# Side-chain recognition of the HicA toxin by a minibinder

A tyrosine sits on a helix of HicA, the toxin of a toxin-antitoxin system from Pseudomonadota, offering both an aromatic ring and a hydroxyl group amid lysine and arginine neighbours. The site continues across strands to a loop where an isoleucine lies beside a glutamate.

Target sequence: MPDFEKLLKKLDDLTTSANTSCNEFTNLLIALGFQIENCGSAGHKIARHPAVSLIEYPNYNCGHNKGEAVKRPYIKKLYKFVKQHEEVIKEYLQ

Starting binder, 93 residues: SPHRELLRARQQYLRDKVGETQILSYDVLEEMRSLLKALGEDADEMDEEEIEKAAARHAGKGNEELARNLPIYRFLMAQHQAFTDALRALMAQ

The two are predicted to dock like this:
């Protein structure tokens, strides 16, 4: 299992990446402990973290087209979320 | 107890509405992002606030699609905030 710091660094790197695929981003979130659910519109997903009790859950859009990159603002919001809750997420992963 | 069941049902209803309005607002946001991209904006780099502001500028200049979508987005965001506030108040009791 990659340690939390390596996963967080990878997520940080993605915030400036031009072409992050849905699978790459989703797999990183799963490695960080998120449970990913498809929702509403095709391509939209909810990322629920068991260690974080929330009223609203972070979400992101993968789009409908093959090869469509995850838009960087969604990646940045997820990075911000992980940083905001990093101690409980880190503890959950250990 | 019947009171606890009613509280759980109201809480679940509010959670469902928070999720629904959040998802719908993001659907409209992504539509506005696509419209702004077609107008030449660097919209893939814009967050929600930047999208809303850019949409308002173009709607104010007569773009009909953004003039239609922006009020829908704002309505969904207002509903989302109202449901979120209601859920937060219920959970604090």
């Amino acid at each position: 299992m990659p340690d939390f710091e390596k996963l967080l660094k990878k997520l940080d790197d993605l915030t400036t990446s031009a072409n992050t695929s849905c699978n790459e981003f989703t797999n990183l979130l799963i490695a960080l402990g998120f449970q990913i659910e498809n929702c509403g519109s095709a391509g939209h997903k909810i990322a629920r973290h068991p260690a974080v009790s929330l009223i609203e859950y972070p979400n992101y859009n993968c789009g409908h087209n093959k090869g469509e990159a995850v838009k960087r603002p969604y990646i940045k919001k997820l990075y911000k979320f992980v940083k905001q809750h990093e101690e409980v997420i880190k503890e959950y992963l250990q | 107890s019947p009171h606890r069941e009613l509280l759980r049902a109201r809480q679940q209803y509010l959670r469902d509405k928070v999720g629904e309005t959040q998802i719908l607002s993001y659907d409209v946001l992504e539509e506005m992002r696509s419209l702004l991209k077609a107008l030449g904006e660097d919209a893939d780099e814009m967050d929600e606030e930047e999208i809303e502001k850019a949409a308002a500028r173009h709607a104010g200049k007569g773009n009909e699609e953004l003039a239609r979508n922006l009020p829908i987005y704002r309505f969904l965001m207002a509903q989302h905030q109202a449901f979120t506030d209601a859920l937060r108040a219920l959970m604090a009791q």

All structures and binding outcomes here are computed, and none rests on experiment.

The binder's first helix crosses the site and reaches that tyrosine, target Tyr74. The following loop and second helix face target Lys71, Arg72 and Lys77, while the third helix lies against target Ile55 and Glu56. Each variant makes substitutions in the reference, meaning the best binder so far, which is initially the starting design.

1. On changing proline 2 to arginine, valine 18 to isoleucine and threonine 21 to serine, predicted binding is essentially unaffected. Of these first-helix residues, Pro2 and Thr21 have no persistent target contact, and Val18 only grazes target Ile55, so there may be little to lose. The variant cannot be placed reliably on the target, and the reference stands.

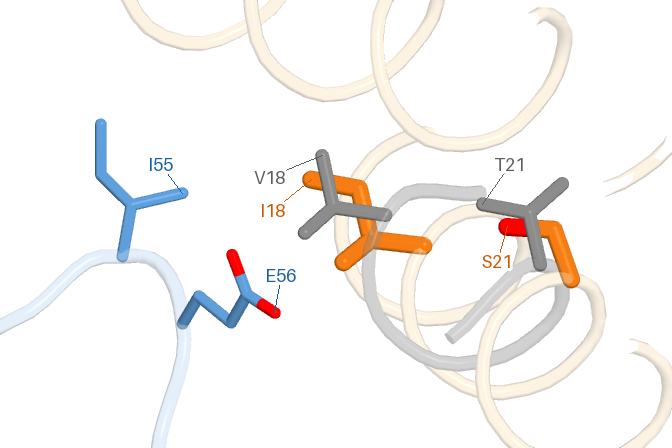
Valine 18 to isoleucine and threonine 21 to serine near target Ile55 and Glu56, with old side chains gray, new ones orange and target residues blue. These views use one predicted model apiece and draw its polar contacts as dashes; only those that persist from model to model count as bonds in the text.

2. Under the substitution of glutamate 30 to glutamine, interaction with the target is predicted to be disfavoured. Glu30, on the binder's first helix, rests against target Tyr74 and hydrogen-bonds to it. Glutamine keeps the length but removes the charge, and an amide is generally a weaker acceptor than a carboxylate. That may explain the loss, although the variant's geometry is uncertain. Glutamate stays.

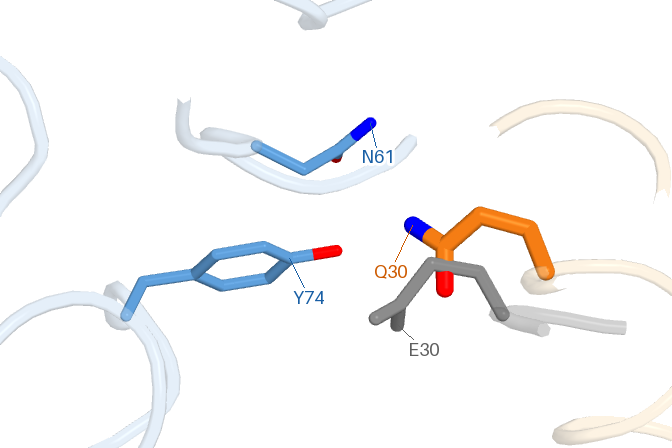
Glutamate 30 to glutamine, with target Asn61 and Tyr74.

3. Arginine 15 to serine is likely a wash for predicted binding. From the first helix, Arg15 donates a hydrogen bond to the backbone of target Leu54, whereas the short serine makes no lasting contact. The bond appears to be worth little, perhaps because ordering a flexible side chain offsets the gain. The reference is unchanged.

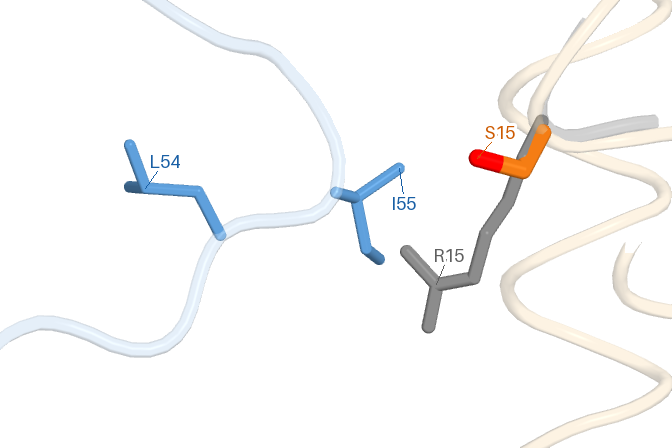
Arginine 15 to serine, with target Leu54 and Ile55.

4. With aspartate 47 to tyrosine in place, the binder is predicted to roughly match the reference. Asp47, in the loop after the first helix, just brushes target Pro73. The tyrosine lies against target Pro73, Lys76 and Lys77. Elsewhere, binder Glu30 gains contact with target Asn61, while binder Arg33 loses its packing against target Lys71. The added contact brings no net advantage, and the substitution is not kept.

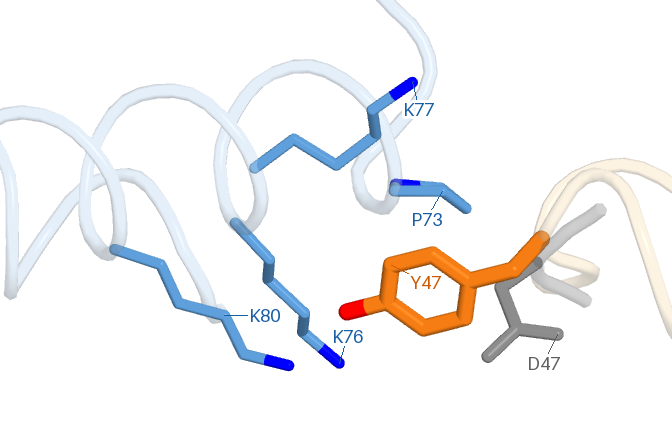
Aspartate 47 to tyrosine, with target Pro73, Lys76, Lys77 and Lys80.

5. If glutamate 30 to isoleucine is engineered into this binder, the target is expected to find it a looser partner. The new contacts cannot be assigned with confidence, but a hydrocarbon side chain cannot replace the hydrogen bond to target Tyr74. Nonpolar bulk alone seems insufficient beside this ring, and Glu30 remains.

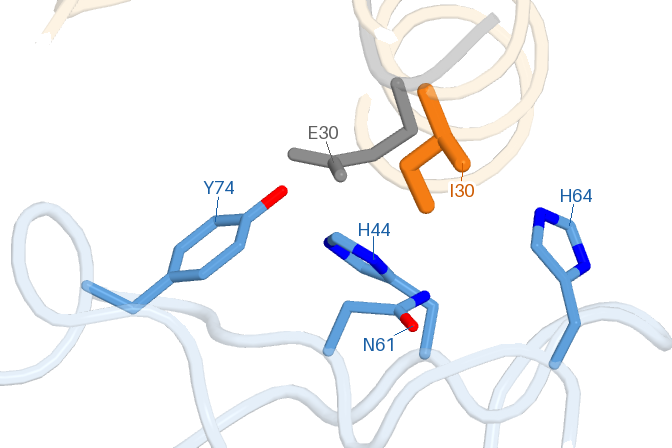
Glutamate 30 to isoleucine, with target His44, Asn61, His64 and Tyr74.

6. On changing threonine 84 to lysine, predicted binding improves. Thr84, on the third helix, scarcely reaches target Ile55 and Glu56. Lysine lies against both and forms a salt bridge with the glutamate. Its construction appears to suit this loop, with methylene groups for the nonpolar surface and a terminal positive charge for the acid. This variant becomes the reference.

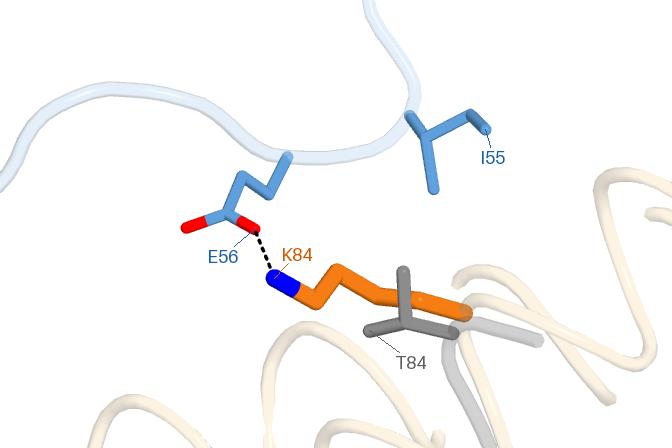
Threonine 84 to lysine, with target Ile55 and Glu56.

7. Under the substitution of glutamate 30 to aspartate, the modelled interaction is disfavoured. Aspartate preserves the charge but is shorter by a methylene group, which may leave it unable to bond well to target Tyr74. No dependable structure confirms this, but charge alone is evidently not enough. The reference keeps glutamate.

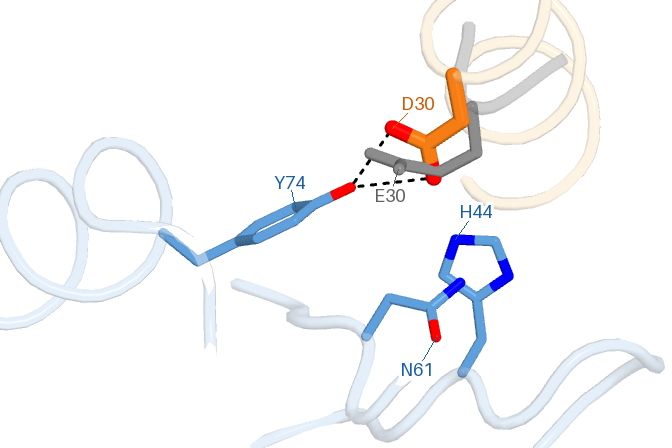
Glutamate 30 to aspartate, with target His44, Asn61 and Tyr74.

8. Glutamate 30 to serine is a predicted setback and is not retained. Serine can form hydrogen bonds, but it has neither the reach nor the charge that glutamate presents to target Tyr74. Its placement is unresolved, so the explanation rests on comparison: glutamine, isoleucine, aspartate and serine each lack at least one of those properties.

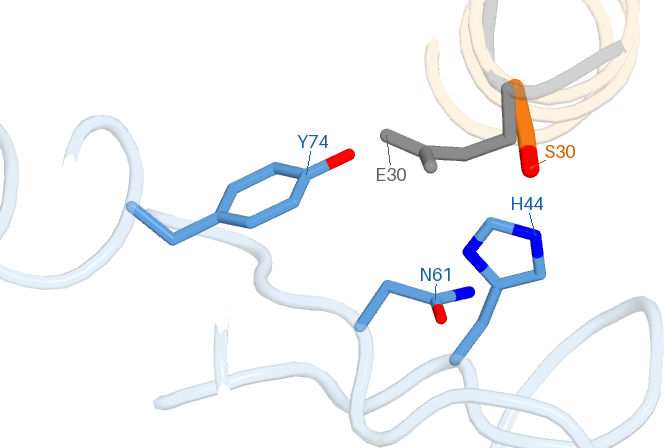
Glutamate 30 to serine, superimposed on the earlier design's pose, with target His44, Asn61 and Tyr74.

9. With arginine 15 to isoleucine, isoleucine 23 to lysine and methionine 46 to glutamine in place, the binder is predicted to underperform the reference. Position 15 loses its bond to target Leu54, Lys23 still rests on target Cys39, and loop position 46 remains marginal to target Pro73. Binder Gln22 and Arg33 gain hydrogen bonds to target Tyr57 and Tyr74, respectively. However, binder Glu30 stops packing against that same Tyr74, and binder His80 loses its bond to target Glu56. No single substitution can be blamed, and none is kept.

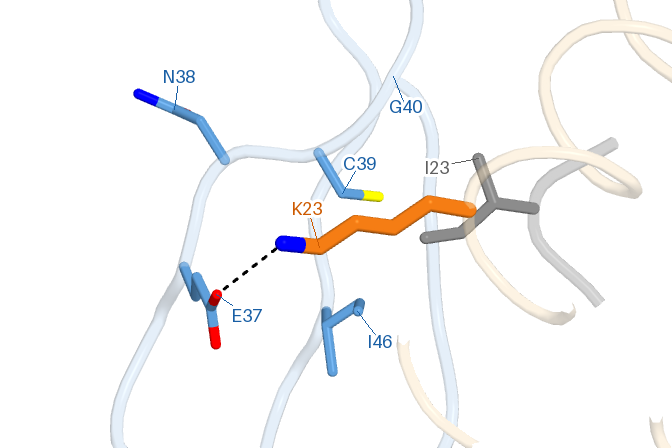
Isoleucine 23 to lysine, with target Glu37, Asn38, Cys39, Gly40 and Ile46.

10. If glutamine 22 to glutamate is introduced, the target is expected to find the binder a looser partner. Gln22, on the first helix, hydrogen-bonds to target Glu56 and the backbone of target Tyr57, and leans on target Asn59. Glutamate has only a hydrogen bond to that asparagine. Plausibly, it is repelled by the acid to which glutamine donates a bond. Binder Tyr26 and Arg33 gain bonds to target Tyr74, but binder Glu30, His80 and Arg88 all lose contacts. The reference stands.

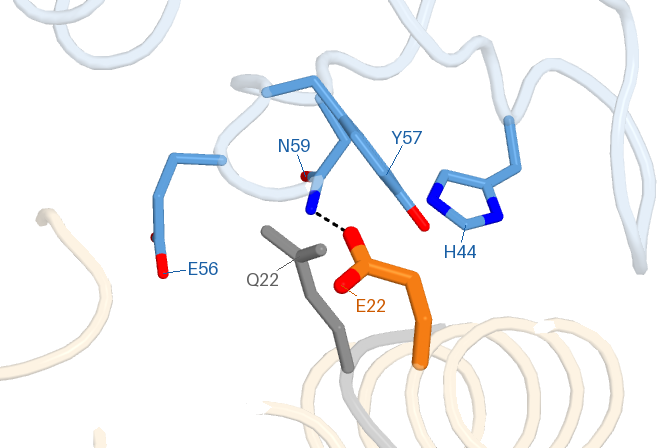
Glutamine 22 to glutamate, with target His44, Glu56, Tyr57 and Asn59.

11. On changing lysine 84 to arginine, predicted binding suffers. Although still positive, arginine only skims target Ile55 and Glu56, without lysine's packing or salt bridge. Binder His80 also loses its bond to target Glu56. The broad guanidinium group may fit less well here than a compact ammonium group, and lysine is retained.

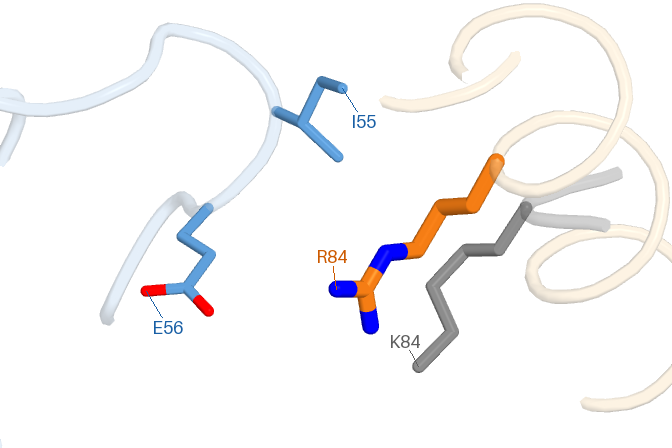
Lysine 84 to arginine, with target Ile55 and Glu56.

12. Under the substitution of lysine 84 to tyrosine, the computed interaction is disfavoured. Where the ring settles is unclear, but a neutral side chain cannot preserve the salt bridge to target Glu56. Taken with threonine and arginine, this suggests that the position needs both positive charge and a slender shape. Lys84 stays.

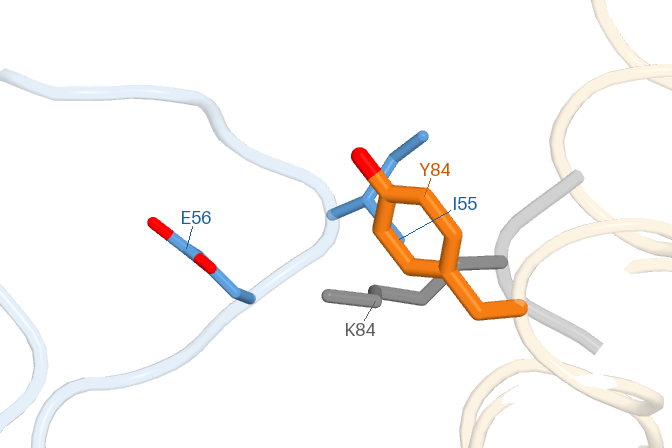
Lysine 84 to tyrosine, with target Ile55 and Glu56.

13. Combining valine 18 to arginine, glutamate 30 to threonine and glutamate 45 to alanine is predicted to be a large setback. In the reference, Val18 lightly touches target Ile55 and Glu56, Glu30 bonds to target Tyr74, and loop residue Glu45 forms a salt bridge with target Arg72. Removing acids that face a basic surface is a plausible cause, but the substitutions are not separated and the variant has no trustworthy bound structure. It is set aside.

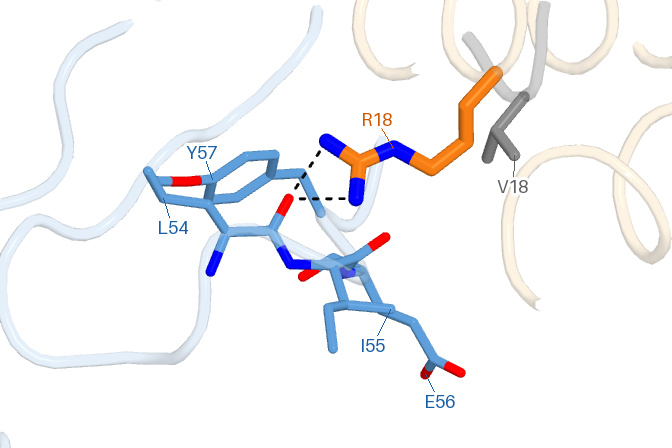
Valine 18 to arginine, with target Leu54, Ile55, Glu56 and Tyr57.

14. With aspartate 47 to valine in place, the binder is predicted to fall far below the reference. Asp47 has only glancing contact with target Pro73, and the variant's position is uncertain, so contacts do not explain the loss. Aspartate may support the loop's shape or complement the nearby positive charge, although tyrosine is tolerated in the starting design. Asp47 remains.

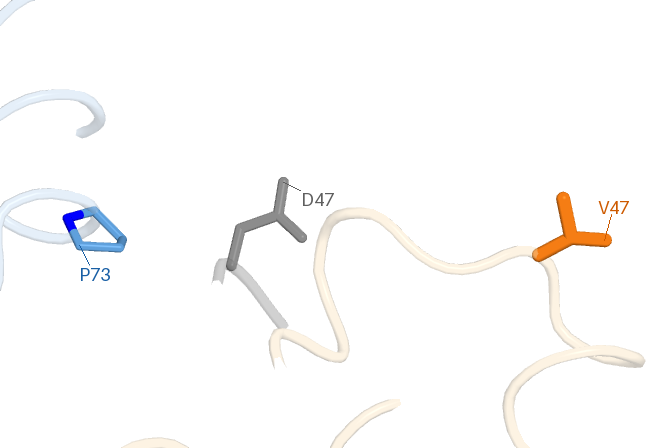
Aspartate 47 to valine, superimposed on the earlier design's pose, with target Pro73.

15. If glutamine 22 to leucine, tyrosine 26 to glycine and glycine 60 to alanine are introduced together, the target is expected to find the binder a far tighter partner. Leu22 gives up glutamine's hydrogen bonds and packs against target Tyr57 and Asn59. Binder Tyr26 lies against target His44, Asn59 and Tyr74, whereas Gly26 only grazes the histidine and asparagine. Position 60, on the second helix, has no steady contact in either form. Binder Val18 now packs against target Tyr57, the backbone of binder Gly19 bonds to that tyrosine, and binder Asp27 bonds to the backbone of target Ser41, although binder His80 loses its bond to target Glu56. Removing a bulky ring may let the first helix seat more closely, but credit belongs to the set, which becomes the reference.

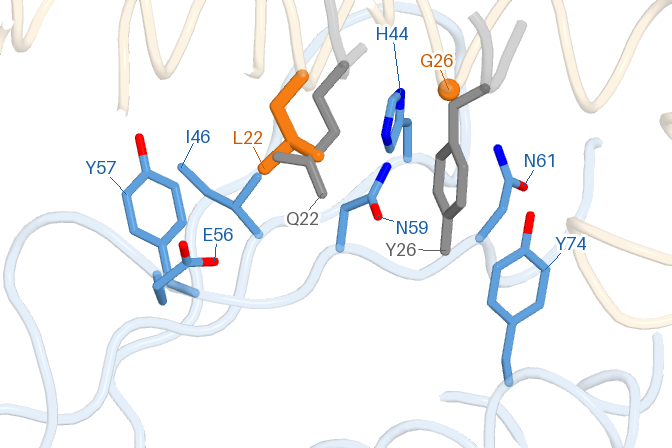
Glutamine 22 to leucine and tyrosine 26 to glycine, with target His44, Ile46, Glu56, Tyr57, Asn59, Asn61 and Tyr74.

16. On changing isoleucine 23 to proline, predicted binding suffers severely. Ile23 rests on target Cys39 and His44, while proline meets target Cys39 and Gly40. Binder Leu22 gains packing with target Ile46, and binder Glu30 a salt bridge with target Lys71, but the newly acquired bonds of binder Gly19 and Asp27 disappear, as does the packing of binder Lys84 on target Ile55. Proline lacks a backbone amide hydrogen and probably distorts the first helix. Isoleucine stays.

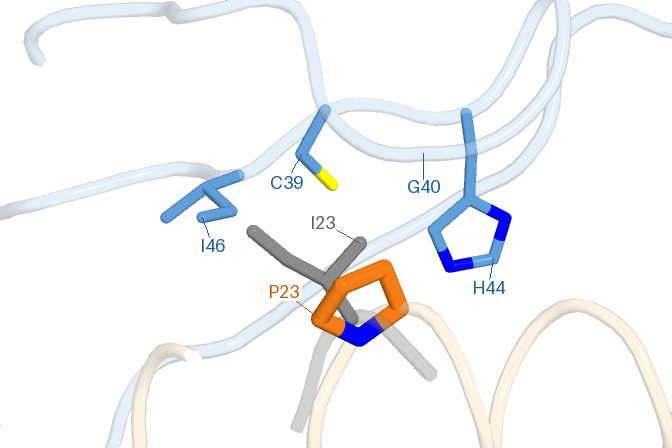
Isoleucine 23 to proline, with target Cys39, Gly40, His44 and Ile46.

17. Under the substitution of arginine 88 to valine, the modelled interaction is about the same. Arg88, on the third helix, lies against target Ile55 and forms a salt bridge with target Glu56, whereas valine hardly reaches the isoleucine. The bridge may be dispensable because binder Lys84 already pairs with that glutamate. The reference keeps arginine.

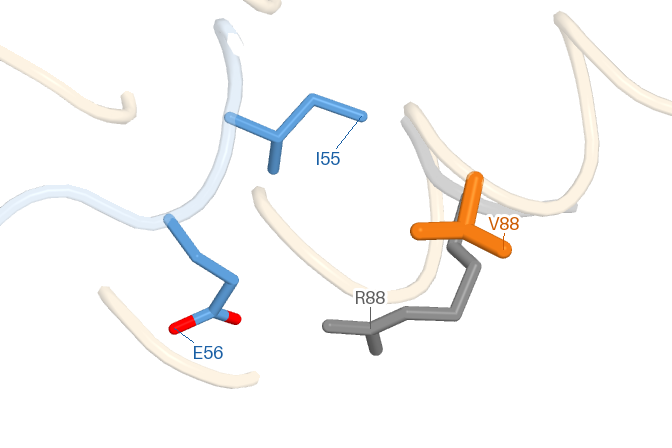
Arginine 88 to valine, with target Ile55 and Glu56.

18. Arginine 33 to isoleucine is a large predicted setback. Arg33, on the first helix, lies against target Lys71 despite their like charges. Isoleucine keeps the packing without the repulsion, and binder Glu30 gains a salt bridge to that lysine, so the local contacts do not explain the result. Farther away, binder Asp27 loses its bond to the backbone of target Ser41, which may signal a shifted helix. Arg33 is retained.

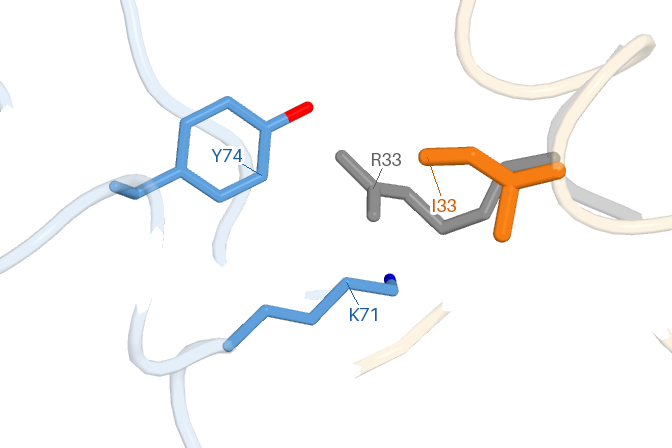
Arginine 33 to isoleucine, with target Lys71 and Tyr74.

19. With aspartate 47 to methionine in place, the binder is predicted to underperform the reference by a wide margin. Methionine packs against target Pro73, which aspartate merely brushes, but binder Asp27 loses its hydrogen bond to target His44. As with tyrosine, extra packing here brings no benefit. The contacts leave open why methionine and valine cost so much more, and each is tested in a different reference. Aspartate stays.

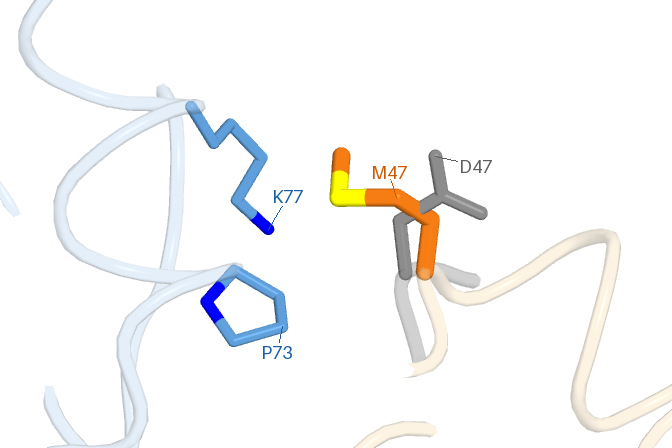
Aspartate 47 to methionine, with target Pro73 and Lys77.

The best design overall is variant 15, whose predicted binding is far better than that of the start and whose interface is modelled with confidence. It carries glutamine 22 to leucine, tyrosine 26 to glycine, glycine 60 to alanine and threonine 84 to lysine.

Final sequence: SPHRELLRARQQYLRDKVGETLILSGDVLEEMRSLLKALGEDADEMDEEEIEKAAARHAAKGNEELARNLPIYRFLMAQHQAFKDALRALMAQ

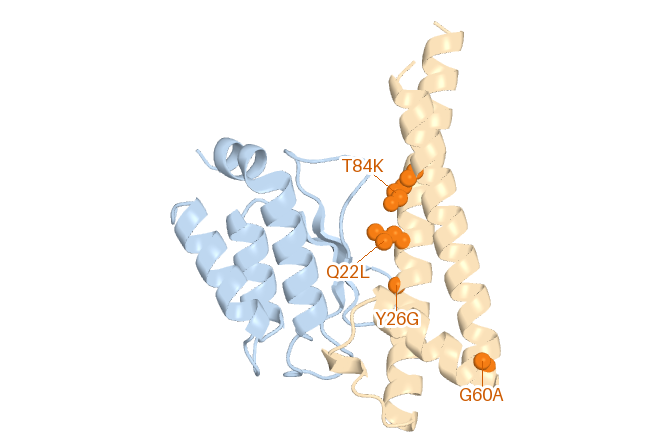
The final complex, with the target pale blue, the binder pale orange and side chains that differ from the start as orange spheres.

The predictions favour a first helix that fits closely against HicA, with Val18, Gly19 and Leu22 meeting target Tyr57, Ile23 on target Cys39 and His44, and Asp27 bonding to target Ser41 and His44. Leucine at binder position 22 and glycine at 26 are supported as a set with alanine at 60. Opposite target Tyr74, position 30 does best with the length and charge of glutamate, while binder Glu45 and Glu48 pair with target Arg72 and Lys77. On the third helix, position 84 favours lysine for target Ile55 and Glu56, and nonpolar Leu87 and Met91 cover the same isoleucine.

The binder's arginines at 15 and 88 appear replaceable. The predictions argue against an acid at 22, proline at 23, isoleucine in place of Arg33, and valine or methionine in place of Asp47. At positions 30 and 84, they disfavour even the most conservative substitutions.